# Minibinder variants against endoribonuclease YbeY

Target, endoribonuclease YbeY: MEKSRVHLKSLRVKLPYGFKNKAERFLRDIAAREKLHKNIFIIFVNDSYIKKLNKVFLGKNKPTDVLSFDLGNEAEIYVSVDTAKRMALKFGVSPELELIRYALHGLLHIAGYDHKKSSMEPFMQKEEEDYLKIWESLY

Starting binder: EEEEEDASSGTNVVKVKSPEAIALFRLLVALILKEDEEDDGEESEEVRALRKRFRKVKEEREKEQ

All structures and changes in binding described here were predicted by computation, and none was measured.

## 1. D6N and S8D

Together, D6N and S8D in the binder's N-terminal loop left predicted binding about the same. Neither position had held a steady contact, and afterwards Asp8 only grazed target Glu121. Binder Ile32 also reached target Leu53, without evident benefit. The starting design remained the current lead.

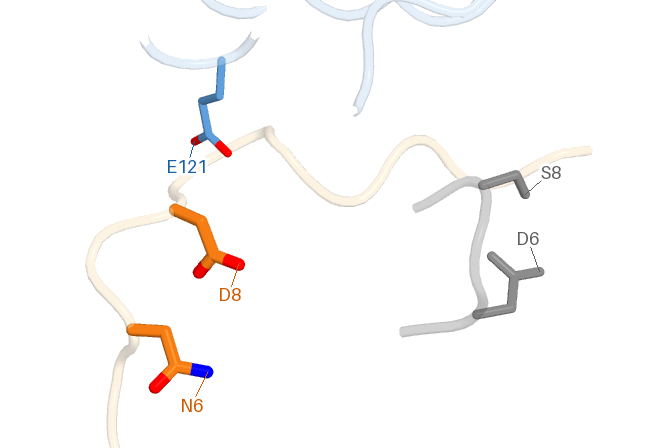
S8D and D6N near target Glu121, with the old binder overlaid on the new pose, old side chains in gray, new ones in orange and target residues in blue. The close-ups each come from a single predicted structure, whose polar contacts are dashed; some don't hold up in repeat predictions, and the text doesn't count them.

## 2. D40L

With D40L, in the loop after the binder's first helix, the modelled interaction got stronger. Asp40 had made no lasting contact, and Leu40 merely brushed target Lys52. Binder Ile32 met target Leu53, but it had done so in variant 1 too, so the contacts did not clearly explain the gain. This variant became the current lead.

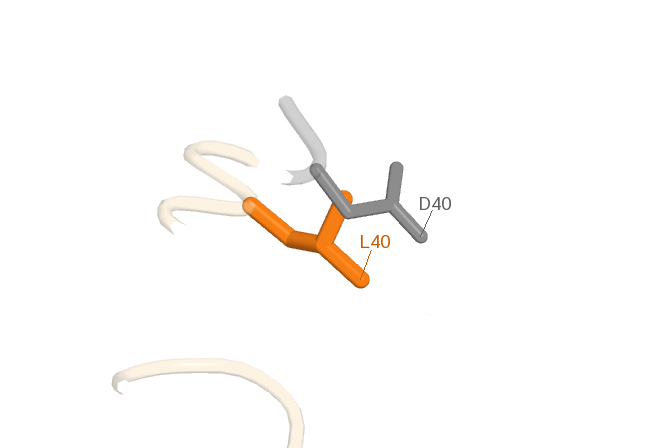
D40L, with no target residue near enough to be drawn.

## 3. D6N and A7I

Pairing D6N with A7I in the N-terminal loop made little difference to predicted affinity. Both positions gained partners on the target: Asn6 lay against Lys62, and Ile7 against Asp65, Thr83 and Met87. The cost of ordering a flexible loop may have offset these contacts. Neither mutation was kept.

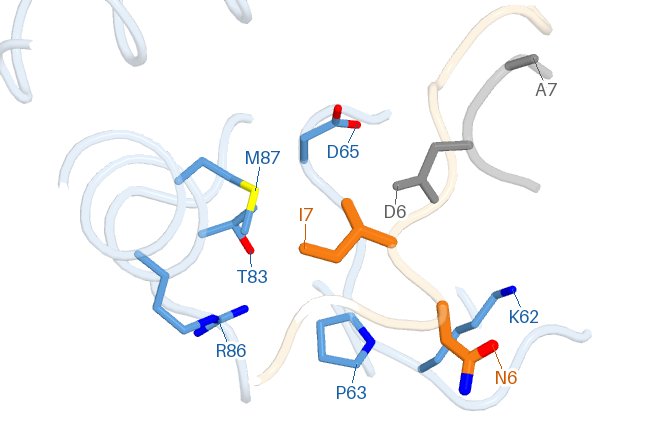
A7I and D6N with target Lys62, Asp65, Thr83 and Met87, the old binder overlaid on the new pose.

## 4. E5I

E5I, in the same loop, was level with the current lead by the score and was set aside. Glu5 had lacked a steady partner, and isoleucine only skimmed target Lys62, Pro63 and Arg86. Binder Asp6 gained a salt bridge to target Lys60, while binder Arg55 lost its hydrogen bond to the backbone of target Val56.

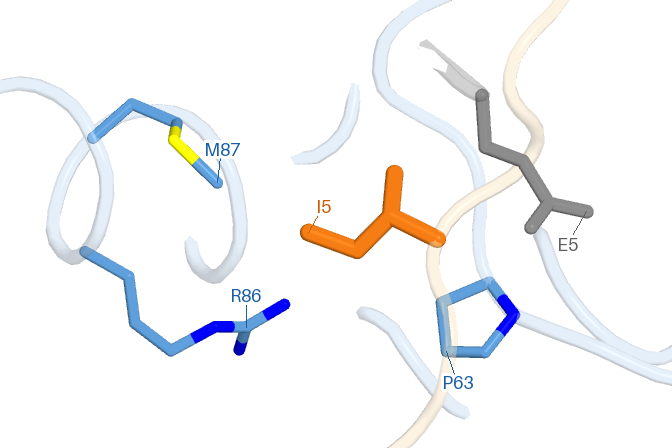
E5I with target Pro63, Arg86 and Met87, the old binder overlaid on the new pose.

## 5. K15L and D36E

Predicted binding was weaker with K15L in the binder's strand and D36E in its first helix. Leu15 kept the contact with target Tyr113 and added Asp70. The longer Glu36 still paired with target Lys52 but lost the salt bridge to Arg12, which binder Glu37 also stopped touching. Disengaging from that arginine was a plausible cause, though neither mutation was tested alone. Both were dropped.

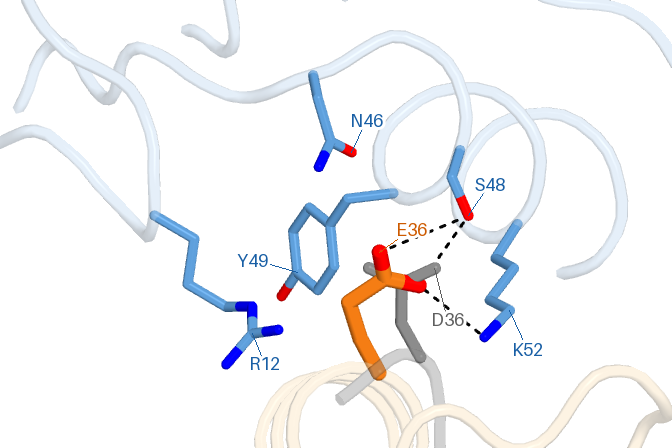
D36E with target Arg12, Ser48, Tyr49 and Lys52.

## 6. K17H and I22L

The calculation was indifferent to K17H, just after the strand, combined with I22L in the first helix. His17 touched target Asp70 without the lysine's salt bridge or its contact with Gly72, while Leu22 sat more firmly against target Leu71. Loss and gain may have cancelled, and the current lead stood.

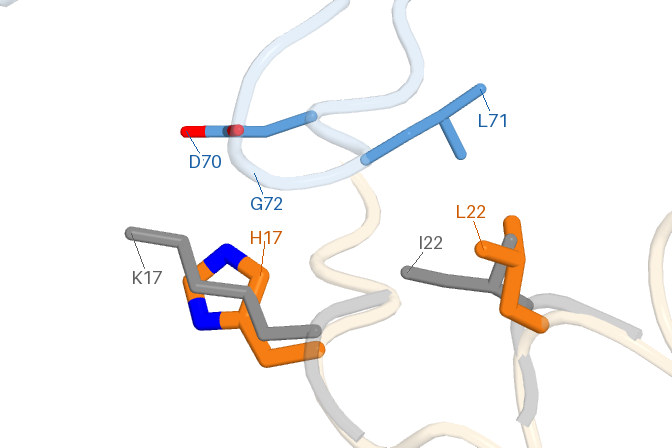
K17H and I22L with target Asp70, Leu71 and Gly72.

## 7. V16R

Predicted affinity fell sharply with the strand mutation V16R. Val16 had formed a backbone hydrogen bond with target Asp70 and rested against Leu71; arginine held neither. The pose shifted, and binder Val14 lost its backbone pairing with target Ser68 and its contact with Leu58. A long, charged side chain probably could not occupy this hydrophobic spot without disturbing the strand pairing. Val16 was retained.

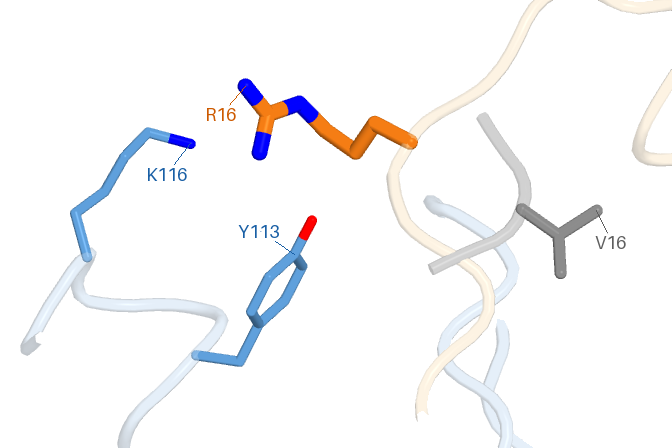
V16R with target Tyr113 and Lys116, the old binder overlaid on the new pose.

## 8. V13L and D36Q

V13L in the strand and D36Q in the first helix were jointly disfavored by the calculation and discarded. Leu13 lost the valine's contacts with target Asp70 and Ile110. Neutral Gln36 hydrogen-bonded to target Ser48 and Lys52, but the salt bridges to Arg12 and Lys52 were gone. As in variant 5, binder Glu37 also left target Arg12. Either mutation could have been responsible.

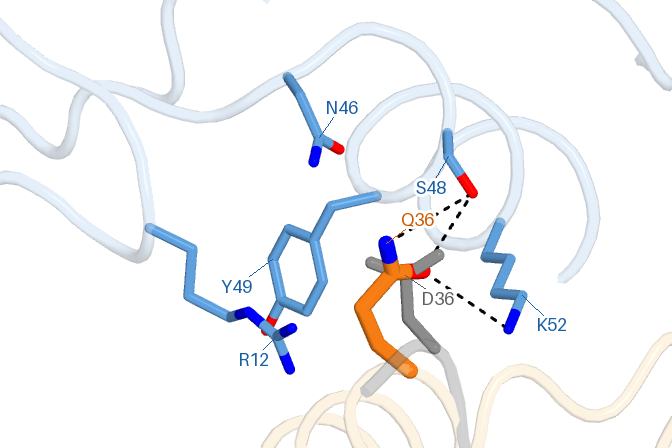
D36Q with target Arg12, Ser48, Tyr49 and Lys52.

## 9. V13I

After V13I in the strand, the modelled interaction was about as strong as before. Ile13 stayed against target His109 and Ile110 but gave up Ser68, Asp70 and Tyr113. A new hydrogen bond from binder Thr11 to target His105 may have compensated, and isoleucine shares the beta branching that suits valine to strands. The current lead kept Val13.

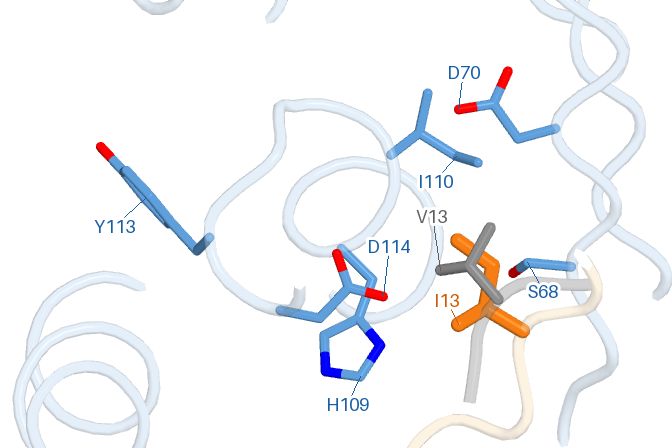
V13I with target Ser68, Asp70, His109, Ile110 and Tyr113.

## 10. E37D

E37D, near the end of the first helix, weakened predicted binding and was not kept. Glu37 had lain against target Arg12, which the shorter aspartate scarcely reached. Other contacts also lapsed, including the backbone hydrogen bond from binder Val29 to target Tyr49. With the charge unchanged, the likely costs were shorter reach or aspartate's poorer fit in a helix.

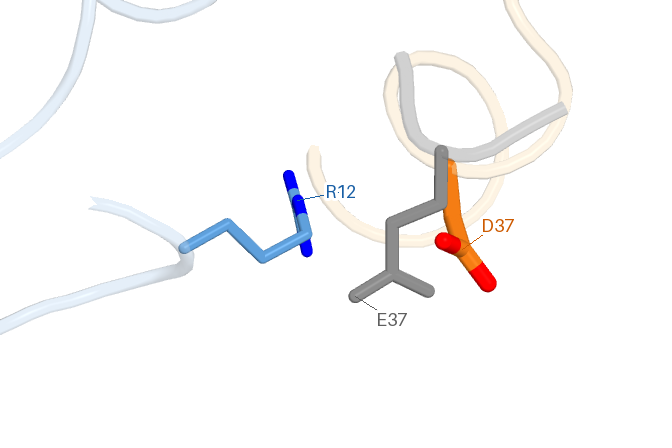
E37D beside target Arg12.

## 11. E43H

The variant with E43H, in the loop between the helices, was inferior by the score. His43 settled against target Lys52, Lys55 and Val56, whereas Glu43 had only brushed the last two. Removing a negative charge near lysines may have outweighed the added contact, and binder Arg55 also lost its hydrogen bond to the backbone of target Val56. Glu43 stayed.

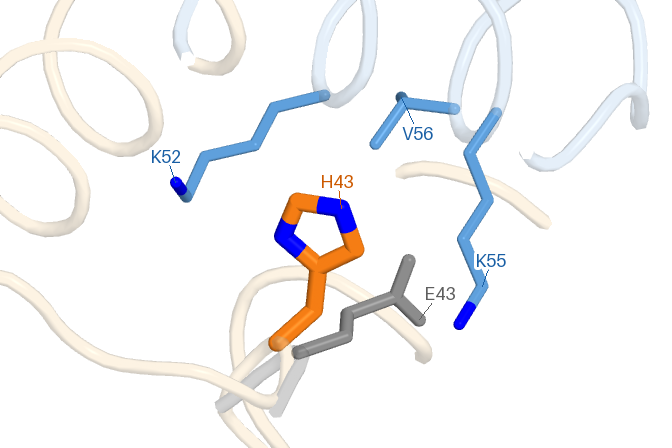
E43H with target Lys52, Lys55 and Val56.

## 12. V29M and D39G

V29M in the first helix, with D39G in the following loop, raised predicted affinity. Val29 had touched target Phe57 and made a backbone hydrogen bond to Tyr49. Met29 lacked that bond but spanned target Leu53, Phe57 and Tyr78, suggesting that its long, flexible side chain filled this hydrophobic patch better. Binder position 39 had no steady contact before or after, yet glycine may have helped neighboring Leu40 form its new backbone hydrogen bond to target Lys52. The effects were not separated, and both mutations entered the current lead.

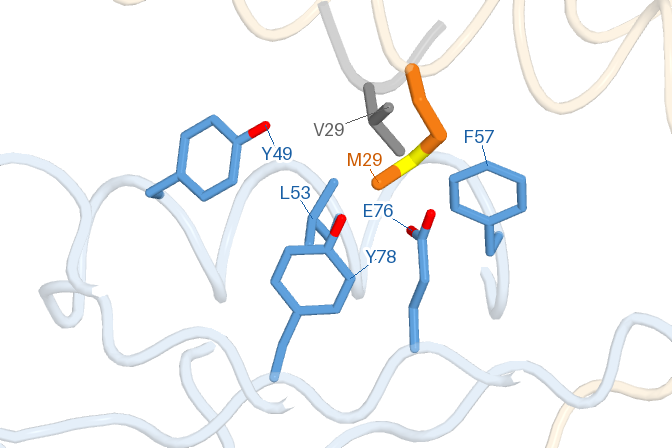
V29M with target Tyr49, Leu53, Phe57 and Tyr78.

## 13. D6N and S8D

Tried again on the new lead, the loop mutations D6N and S8D left predicted affinity essentially unchanged. Asn6 gained only a glancing contact with target Asp65, and binder position 8 still had no steady partner. The pair was not carried forward.

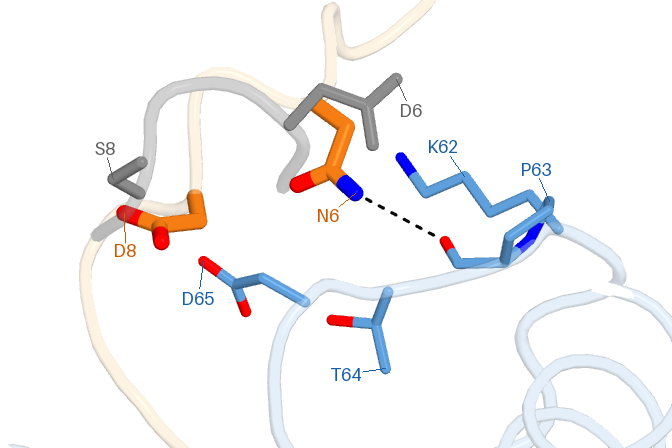
S8D and D6N with target Lys62, Pro63, Thr64 and Asp65, the old binder overlaid on the new pose.

## 14. V14L

V14L in the strand was neither favored nor disfavored by the calculation. Leu14 exchanged target Leu58 for Phe57 while keeping Phe69 and the backbone hydrogen bonds to Ser68 and Asp70. With the pairing intact, a slightly larger hydrophobic side chain seemed to be tolerated. The current lead was unchanged.

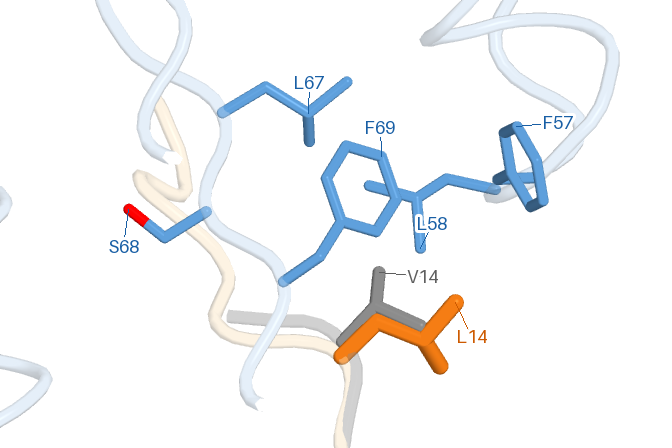
V14L with target Phe57, Leu58, Ser68 and Phe69.

## 15. E5T

Predicted binding held steady with E5T in the N-terminal loop. In the current lead, Glu5 formed a salt bridge with target Lys60, whereas threonine found no lasting partner. The bridge apparently contributed little, as is common for ion pairs on flexible loops. The mutation was not adopted.

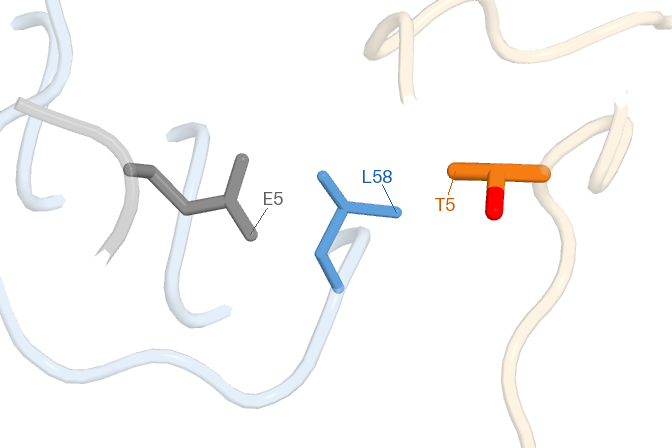
E5T with target Leu58, the old binder overlaid on the new pose.

## 16. A7I and D36F

A7I in the N-terminal loop plus D36F in the first helix roughly tied with the current lead by the score. Binder position 7 remained without steady contact. Phe36 gave up the aspartate's salt bridges but lay against target Arg12, Ser48, Tyr49 and Lys52. Unlike glutamate and glutamine here, it kept touching the arginine, so aromatic contact may have substituted for charge pairing. Neither mutation was retained.

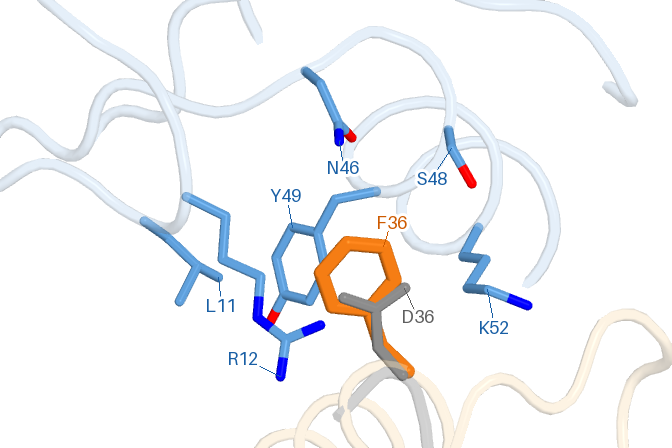
D36F with target Arg12, Ser48, Tyr49 and Lys52.

## 17. E5Q

The loop mutation E5Q had no appreciable effect on the modelled interaction and was not kept. Glutamine preserved the size of Glu5 but lost its charge and its salt bridge to target Lys60, again suggesting that this bridge was dispensable.

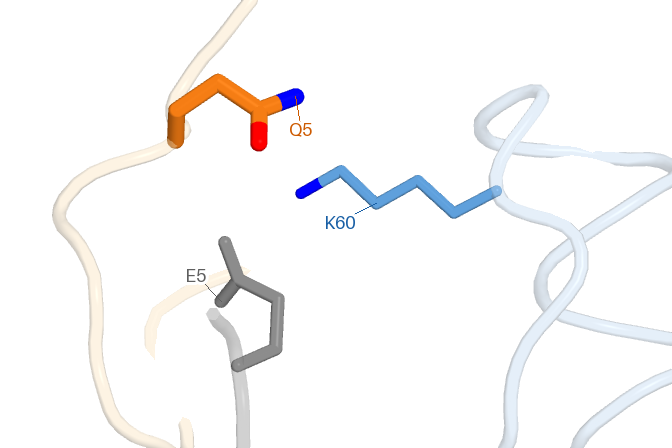
E5Q with target Lys60, the old binder overlaid on the new pose.

## 18. L33K and E43A

When L33K in the first helix was combined with E43A in the following loop, predicted affinity fell. Lys33 still touched target Leu11 and Tyr49, but brought a charge to a largely hydrophobic contact. Ala43 lost the glutamate's light contacts with target Lys55 and Val56 and, as in variant 11, its negative charge. Either change may have been costly, and both were rejected.

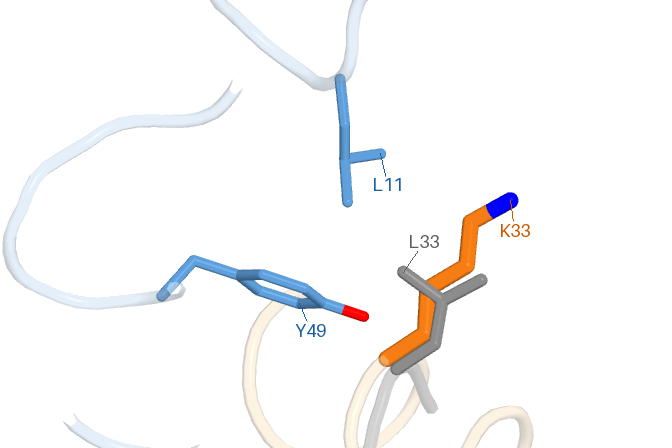
L33K with target Leu11 and Tyr49.

## Final design

The best design was variant 12, which carried V29M, D39G and D40L. Its predicted binding was far stronger than that of the starting design, and its interface was modelled with confidence.

Final binder: EEEEEDASSGTNVVKVKSPEAIALFRLLMALILKEDEEGLGEESEEVRALRKRFRKVKEEREKEQ

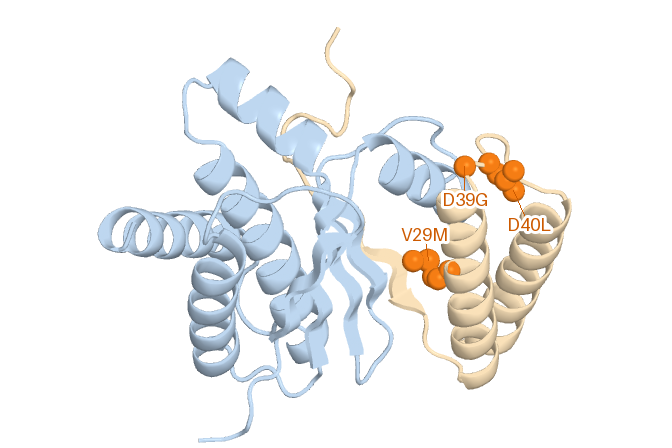
The final complex, with the target in pale blue, the binder in pale orange and the side chains that differ from the start as orange spheres.

## What the predictions favored against YbeY

The predictions favored a binder strand paired through its backbone with target Ser68 and Asp70, with aliphatic side chains at binder positions 13, 14 and 16. Valine served at all three, Ile13 and Leu14 were tolerated, and Arg16 was strongly disfavored.

On the binder's first helix, Phe25, Leu28, Met29, Ile32 and Leu33 formed a hydrophobic face over the target surface around Tyr49, Leu53, Val56 and Phe57. Paired mutations suggested a long nonpolar side chain at binder position 29 and no charge at 33. Contact with target Arg12 appeared worth preserving, through binder Asp36 or Phe36 and through glutamate rather than aspartate at 37. In the binder's next loop, the calculation favored Leu40, favored Gly39 in company with Met29, and disfavored both variants that replaced Glu43.

The changes to avoid, by these predictions, were those that put charge into the hydrophobic contacts or loosened the hold on target Arg12. Extra contacts from binder positions 5 to 8 brought no predicted gain.